The starting design is a 112-residue nanobody that sits against the copper chaperone PCu(A)C from Gammaproteobacteria, touching it with all three CDR loops. Every structure and binding outcome here is computed rather than measured.

Target sequence: MKLKQMRLLLLSVVFFLSSCSNSNDSQIMITDINIIQPLPGKSISAGYFTLTNNTESLIEITKITSPDFESIQIHDSVLDEGIVKMQRIDSLQIKAKSRLVLENGGKHLMLIDKKNSSEMISLNFYEEEKLLISLKTNLTLRSK

Starting nanobody: EVQLVESGGGLVQAGGSLRLSCVASGIDISSEIMAWYRQPPGNERDWVATIGGSYTAPADSVKGRFTVSRDNAKNTLYLQMNSLEPEDTATYYCWDYLFDIWGQGTLVTVSS

Here is the predicted structure of the unmutated complex.
């Protein structure tokens, strides 16, 4: 009994130390996050943020999930001969030592089919199967 | 310049039909999330219907009577309004969710 508790405590301490020493979190940052209150009828939100990659490697966000939405898609707005087109893209690529800004008229998230009425939402950002960043944010109201 | 221009409003008898158009310029609406809103005289703007990708969703008050659609070749959003009631009297606006851009509106008056 006590030996199993000490082994569990040691594993827990090792896990916490690994989490606390995760310098990759401070080298990959999401700031200026803004998730707009869902649109009526379909519960769809647009999302914006700044991603800063302070690492020496290319970062590729391939999946974004939330327990608060059925799905999250990455979109880009591109200008083609004076006409803006919105298209879905498979990932966000952020070169070493650079920033990527998601903003109106550019790259953005579409958060689809909100599952609850909570104003606080959680977002998880992955490179393949690796969780890079987890965060929580409040919805932003759009003025009427 | 992104612009939305509504047309097709007018005076119609109760039980009648109208089709509103919203012509977009400066933006390809084929995959945009867009909506129709209406503002009854002396009241706030109310949501009517949403379209995005391949889905549509009408408000409960117009379900079964109003249909939102688009013609990608004409870059035009439509609102087909059937079985019109005097309570449908309003200025109707189209709106692009992502760019938060409104048209000028088109007035629909339903007489009893």
């Amino acid at each position: 009994m006590k030996l199993k508790q000490m082994r569990l405590l040691l594993l827990s301490v090792v896990f916490f130390l690994s989490s606390c020493s995760n310098s990759n979190d401070s080298q990959i940052m999401i700031t200026d996050i803004n998730i707009i209150q869902p649109l009526p009828g379909k519960s769809i939100s647009a999302g914006y943020f700044t991603l800063t990659n302070n690492t020496e490697s290319l970062i590729e966000i391939t999946k974004i999930t939330s327990p608060d939405f059925e799905s999250i898609q990455i979109h880009d707005s591109v200008l083609d001969e004076g006409i803006v087109k919105m298209q879905r893209i498979d990932s966000l690529q952020i070169k070493a030592k650079s920033r990527l800004v998601l903003e109106n008229g550019g790259k953005h998230l579409m958060l689809i089919d909100k599952k609850n009425s909570s104003e606080m939402i959680s977002l998880n950002f992955y490179e393949e199967e690796k969780l890079l960043i987890s965060l929580k944010t409040n919805l932003t109201l759009r003025s009427k | 310049e992104v612009q939305l221009v509504e047309s097709g409003g007018g005076l119609v008898q109760a039980g009648g039909s109208l089709r509103l158009s919203c012509v977009a310029s400066g933006i390809d609406i084929s995959s945009e999330i867009m909506a129709w809103y209406r503002q009854p005289p002396g009241n706030e703007r109310d949501w009517v219907a949403t379209i995005g990708g391949s889905y549509t969703a009408p408000a409960d008050s117009v379900k079964g009577r109003f249909t939102v659609s688009r013609d990608n070749a004409k870059n035009t959003l439509y609102l087909q309004m059937n079985s019109l009631e005097p309570e449908d009297t309003a200025t109707y606006y189209c709106w692009d969710y992502l760019f938060d851009i409104w048209g000028q509106g088109t007035l629909v008056t339903v007489s009893s």

Residues are numbered sequentially along each chain, without an antibody numbering scheme. In the binder's CDR1, Gly26 and Asp28 form backbone hydrogen bonds with target Val84, and Ser31 bonds to the backbone of target Met86. Binder Trp47, in the framework, joins Thr50, Tyr55 and Ala57 of CDR2 around the target's stretch from Pro40 to Ile44. In CDR3, Tyr97 lies among target Leu39, Ser45, Ala46, Met110 and Arg142, while Leu98 and Phe99 reach target His108 and Val84, respectively.

Round 1 introduces S54D+Y55F, and the binder is now predicted to bind the target more readily. Binder position 54 has no steady target contact as either serine or aspartate. Phe55 rests against target Lys42 and Ile44, just as tyrosine did. A ring without a hydroxyl may suit the hydrocarbon parts of those side chains, but the contacts don't reveal which mutation helps. This variant becomes the current lead.

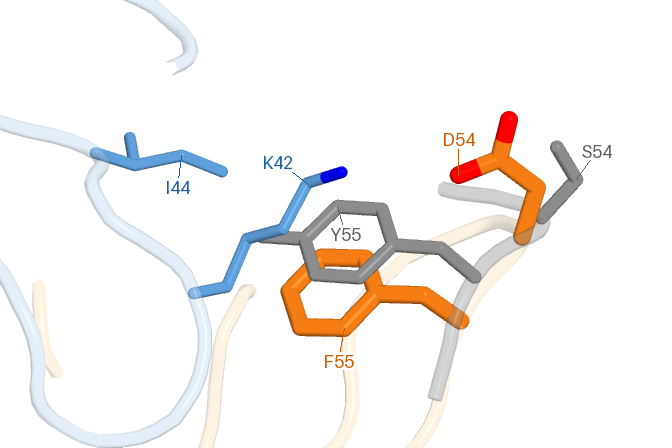
Y55F and S54D with target Lys42 and Ile44, showing old side chains in gray, new ones in orange and target residues in blue. Dashes in these pictures mark polar contacts in a single prediction; a bond that most other predictions lack is treated as absent in the text.

Round 2 checks I27V+F99Y in silico, and it looks like a wash. Binder residue 27 only grazes target Ile83 and Val84 either way. At binder position 99, tyrosine trades packing against target Val84 and Gly105 for a hydrogen bond to target Ser77, possibly an even exchange. The current lead stays.

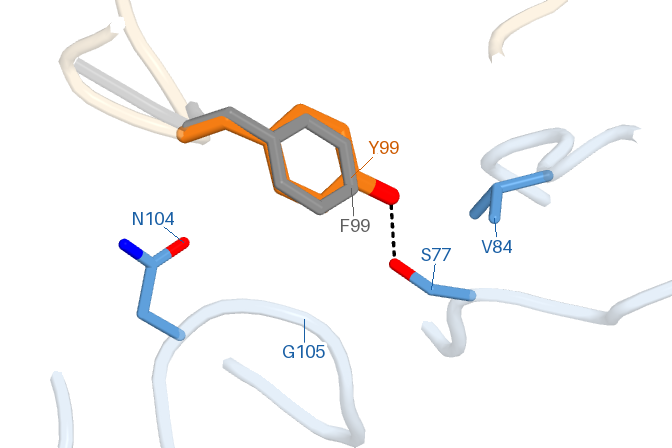
F99Y with target Ser77, Val84, Asn104 and Gly105.

In round 3, S31P+D96Y is expected to weaken the complex. Binder residue 31 brushes target Met86 before and after, residue 96 has no steady target contact, and binder Glu32 gains packing against that methionine. These contacts don't explain the decline, and neither mutation is kept.

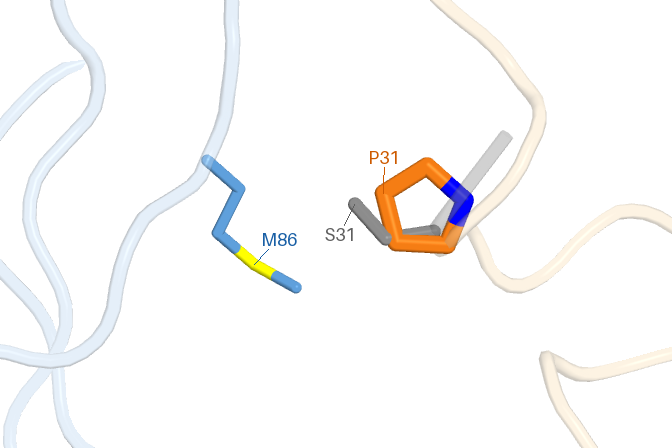
S31P with target Met86.

The I33T+F55L variant of round 4 is predicted to bind much less strongly. In the current lead, Ile33 sits against target Leu39 and Ile44, and Phe55 shares that same isoleucine. The variant cannot be placed reliably, so its contacts are unknown. A smaller, polar threonine and the loss of a ring could both leave this greasy patch less well covered.

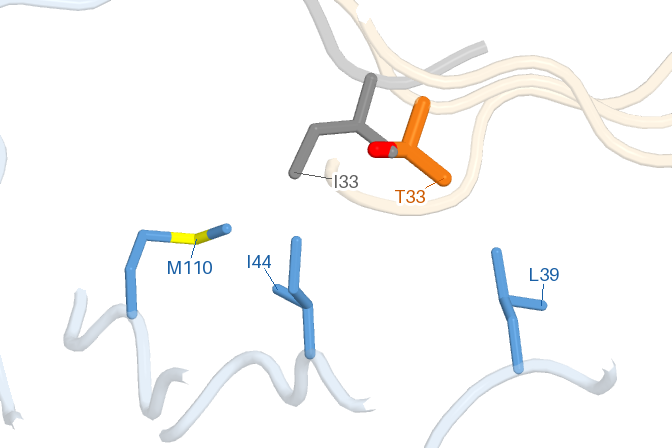
I33T with target Leu39, Ile44 and Met110.

With I27Y+D100Q in round 5, the modelled binder engages the target far less readily. Binder Asp100 had formed a salt bridge with target Arg142, which neutral glutamine cannot reproduce. Tyrosine also adds bulk where binder Ile27 just skimmed target Ile83 and Val84. Either could matter, but there is no dependable structure to inspect.

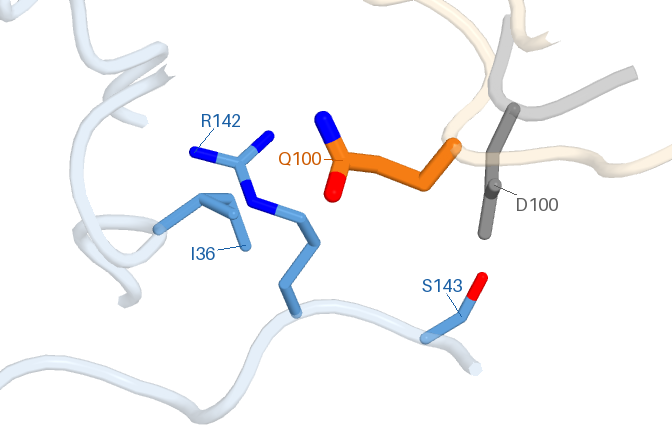
D100Q with target Ile36, Arg142 and Ser143.

Round 6 puts F55Y+L98F through the calculation, and it comes out about even. Binder Leu98 had leaned on target His108, and phenylalanine also reaches target Ala46, Met86 and Met110. Binder Ser31 regains its bond to the Met86 backbone, while Tyr55 keeps target Lys42 but loses Ile44. Gains and losses may cancel, and the current lead is unchanged.

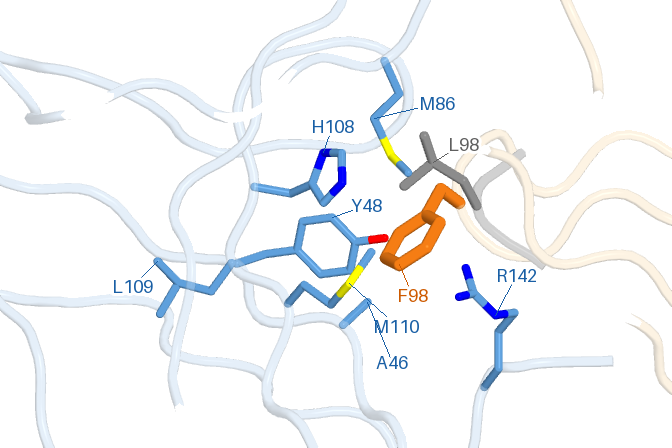
L98F with target residues including Ala46, Met86, His108 and Met110.

Round 7's F55Y+A57G is expected to loosen the complex. Binder Ala57 had nestled against target Gly41, near where Phe55 meets target Lys42 and Ile44. Glycine removes a methyl group and frees the backbone, which might unsettle CDR2. The new arrangement is uncertain, though, and the restored hydroxyl may contribute.

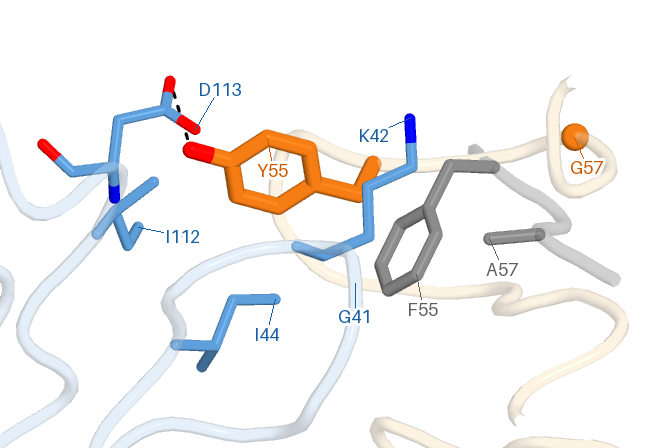
F55Y and A57G with target residues including Gly41, Lys42 and Ile44.

In round 8, the F99W+D100T variant is computed to bind less strongly. Tryptophan puts a larger ring where binder Phe99 fitted against target Val84 and Gly105, and threonine removes the charge that paired with target Arg142. With no trustworthy placement for the variant, crowding and the missing salt bridge both remain possible causes.

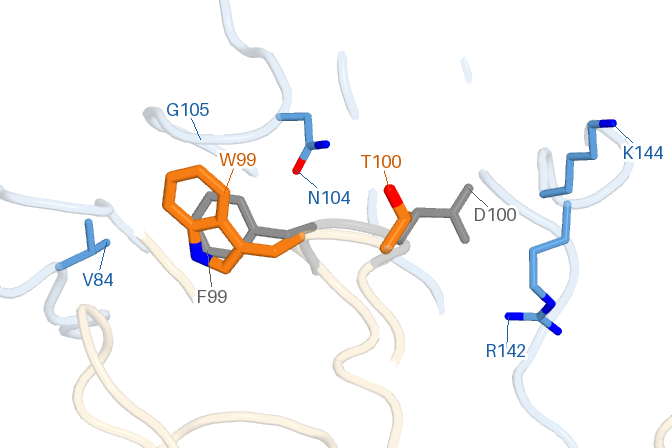
F99W and D100T with target Val84, Asn104, Gly105, Arg142 and Lys144.

Round 9 brings F55I+F99L, and the binder is predicted to attach less readily. Its two phenylalanines had covered separate target patches, Lys42 with Ile44 and Val84 with Gly105. The new contacts are unresolved, but both replacements are hydrophobic, which suggests that size or shape matters at one or both sites.

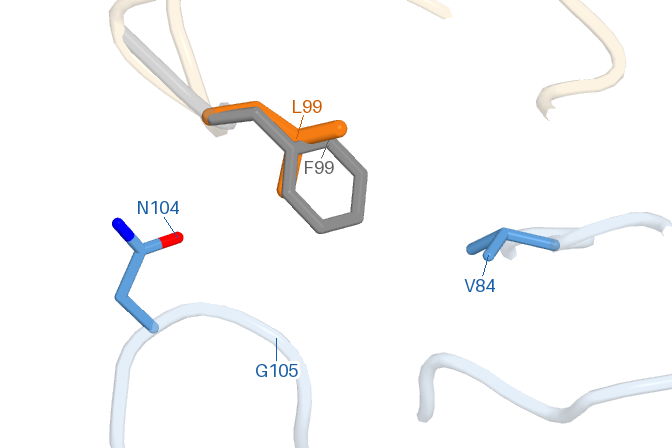
F99L with target Val84, Asn104 and Gly105.

Modelled in round 10, D28P+F55Y looks like a major downgrade. Binder Asp28 had paired backbone to backbone with target Val84. Proline lacks an amide hydrogen and restricts the chain's shape, so it may disrupt that pairing. No clear binding geometry emerges, and the effect can't be separated from that of the tyrosine beside target Lys42.

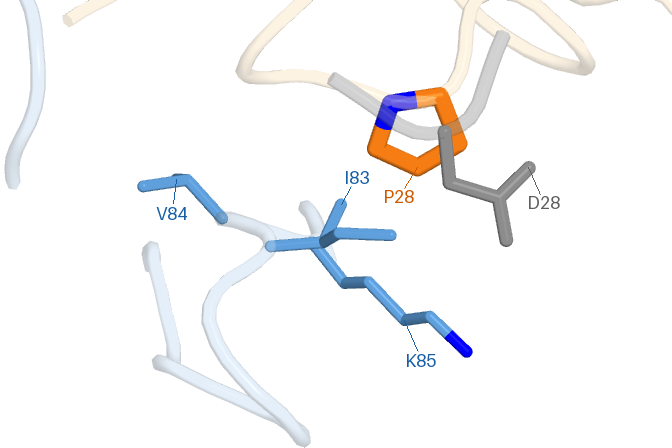
D28P with target Ile83, Val84 and Lys85.

In round 11, E32V+Y97F is expected to strengthen the complex greatly. Binder residue 32 only brushes target Met86 in either form, but CDR3 rearranges its contacts. Tyr97 had hydrogen-bonded to the backbone of target Ala46 and, through its own backbone, to target Arg142. Phe97 gives up both bonds, keeps its packing against target Leu39 and Ala46, and exchanges Ser45 and Arg142 for Ile44 and Met110.

Nearby, binder Leu98 leaves target His108 for Gly105, adding a backbone hydrogen bond there. Binder Ser31 bonds to the backbone of target Met86, and binder Asp100 loses its contact and salt bridge with target Arg142. A plausible reading is that the less polar ring settles better into a hydrophobic patch, although removing the charge at position 32 may also help. Both mutations join the current lead.

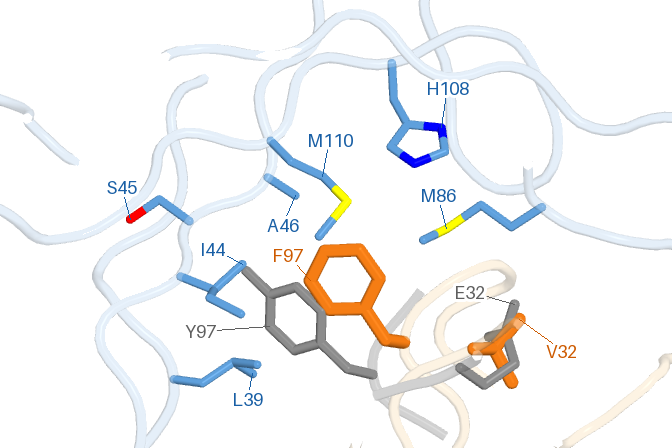
Y97F and E32V with target residues including Leu39, Ile44, Ala46, Met86 and Met110.

The I27F+T50V variant of round 12 is predicted to bind less strongly than this new lead. Binder Phe27 makes fuller contact with target Val84, and Phe97 picks up target Ser45. However, valine lacks the hydroxyl with which binder Thr50 bonded to the backbone of target Pro40, and Ser31 loses its bond to target Met86. The extra packing may not repay those losses.

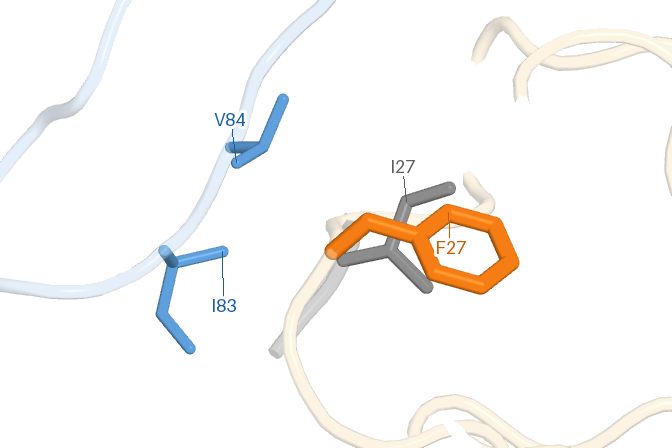
I27F with target Ile83 and Val84.

After F97K+L98I in round 13, the binder is computed to bind far less readily. Lysine brings a charge to the spot where binder Phe97 met target Leu39, Ile44, Ala46 and Met110, all nonpolar. Isoleucine branches close to the backbone that binder Leu98 used to bond with target Gly105. Both are plausible costs, though the variant's position is too uncertain to confirm either.

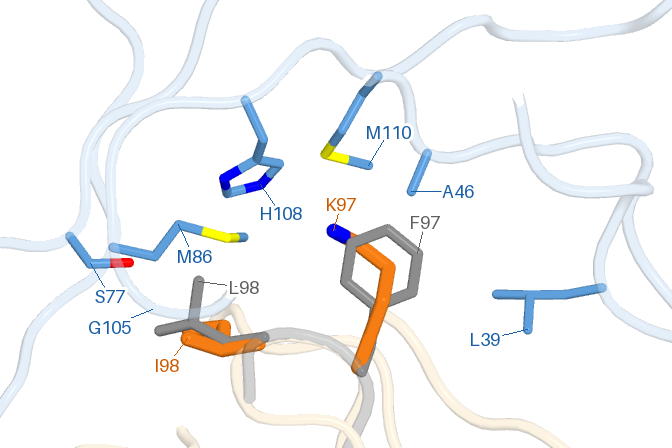
F97K and L98I with target residues including Leu39, Ala46, Met86, Gly105 and Met110.

Round 14 tests S31K+F97I in silico, and it looks like a steep step down. A long lysine replaces the small binder serine that bonded to the backbone of target Met86. Isoleucine keeps binder position 97 hydrophobic but may not span the patch from target Leu39 to Met110 as a ring does. The prediction offers no reliable new contacts.

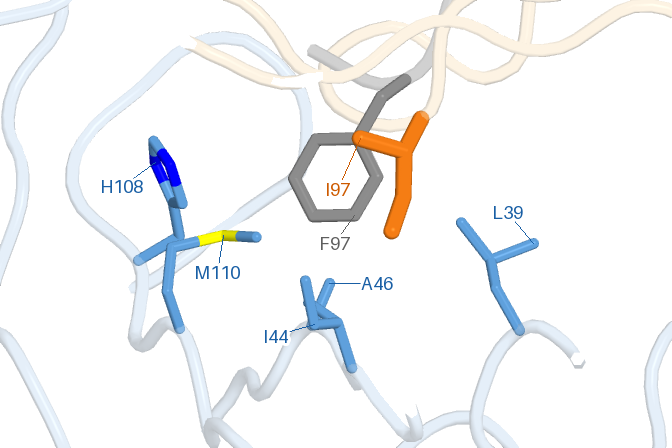
F97I with target Leu39, Ile44, Ala46, His108 and Met110.

Round 15's I27L+D28P is expected to weaken the complex severely. Binder Ile27 had made only glancing contact, whereas Asp28 bonded to target Val84 and lay against Lys85. As in round 10, a variant carrying Pro28 finds no convincing fit. That points toward the proline, although it is accompanied by another mutation both times.

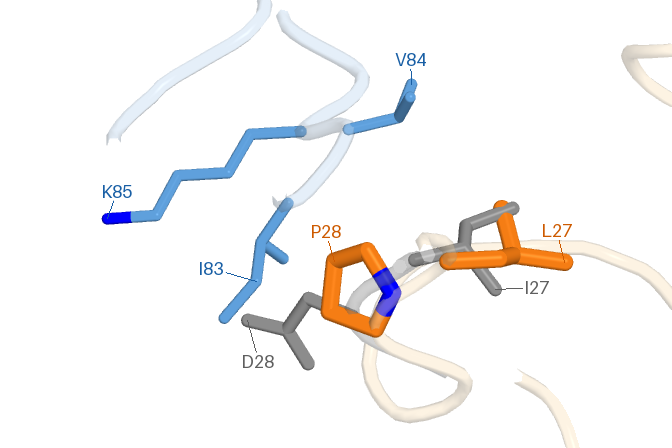
D28P and I27L with target Ile83, Val84 and Lys85.

In round 16, the D28I+L98Q variant is computed to bind much more weakly. Binder Ile28 preserves the backbone bond to target Val84 and touches Ile83 as well as Lys85. Binder Gln98 stays against target Met86 and gains hydrogen bonds to Ser77 and His108, but loses the packing and backbone bond at Gly105. The new bonds may not offset the cost of taking glutamine out of water, and losing aspartate's charge near target Lys85 could also hurt.

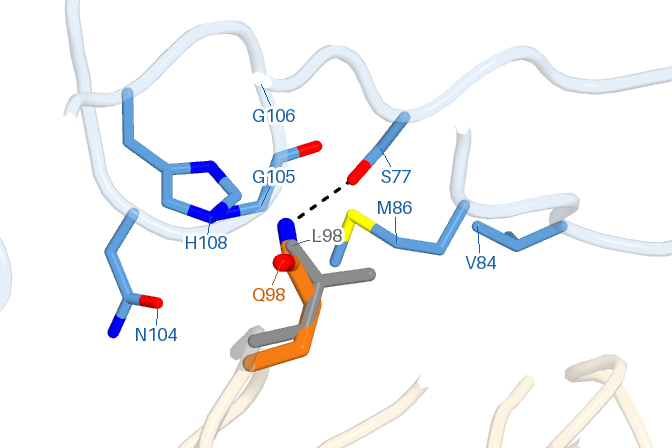
L98Q with target residues including Ser77, Met86, Gly105 and His108.

Round 17 makes I27V+I33L, and the binder is predicted to hold the target far less well. Binder Val27 now rests on target Val84, and Leu33 meets target Leu39 and Ile44 as isoleucine did. Binder Phe97, however, loses its contact with Ile44. Different branching at position 33 might disturb the ring, but such modest changes don't fully explain so large a drop.

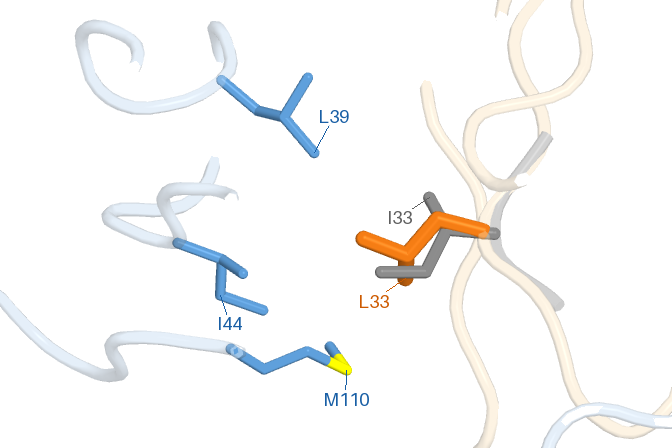
I33L with target Leu39, Ile44 and Met110.

The F55Q+F97S variant of round 18 is expected to bind far less strongly. Both binder rings had pressed against target Ile44, and Phe97 also covered target Leu39, Ala46 and Met110. Polar replacements, one of them tiny, would presumably forfeit much of that packing, and no well-defined complex emerges.

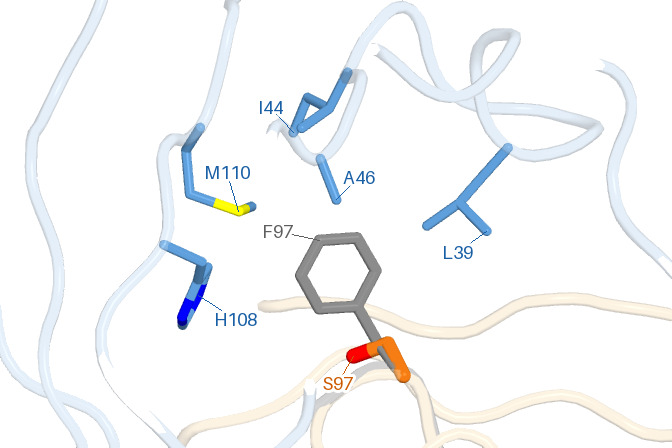
F97S with target Leu39, Ile44, Ala46, His108 and Met110.

The best design overall is the lead from round 11, carrying E32V+S54D+Y55F+Y97F. It is predicted to bind far better than the starting nanobody, with moderate confidence in the modelled interface.

Final nanobody: EVQLVESGGGLVQAGGSLRLSCVASGIDISSVIMAWYRQPPGNERDWVATIGGDFTAPADSVKGRFTVSRDNAKNTLYLQMNSLEPEDTATYYCWDFLFDIWGQGTLVTVSS

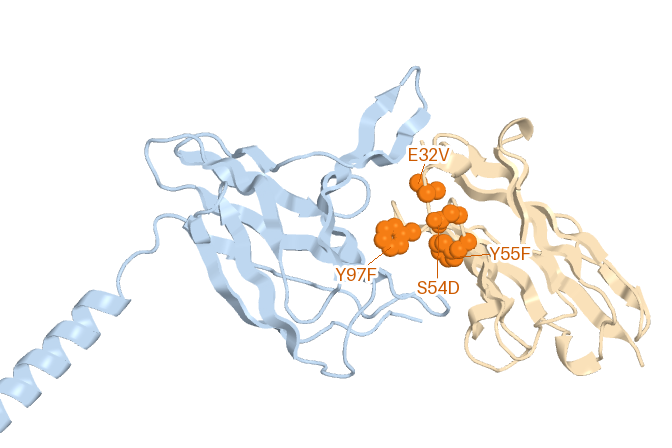
The whole final complex, with the target in pale blue, the binder in pale orange and the side chains that differ from the start as orange spheres.

Against this target, the predictions favor well-fitted hydrophobic cover for Leu39, Ile44, Ala46 and Met110. The binder supplies it with Phe97, Ile33 and Phe55, supported by Trp95. Both predicted improvements include a change from tyrosine to phenylalanine, though neither isolates it. Around target Val84, Met86 and Gly105, the favored binder residues are Leu98 and Phe99, with Phe98 and Tyr99 each appearing in a variant that holds level.

The predictions also favor hydrogen bonds to the target's backbone: binder Gly26 and Asp28 to Val84, Ser31 to Met86, Thr50 to Pro40 and Leu98 to Gly105. That argues for small hydroxyl-bearing side chains at binder positions 31 and 50, and for keeping Trp47 and Ala57 against target Gly41. The salt bridge to target Arg142 appears dispensable, since the best design lacks it.

Because the mutations come in pairs, the warnings are inferences. The predictions disfavor variants with proline at binder position 28, polar or charged side chains at 33, 97 or 98, or a nonaromatic residue at 55, 97 or 99. Even swaps among similar hydrophobic residues deserve care, as the modelled interface seems sensitive to shape as well as greasiness.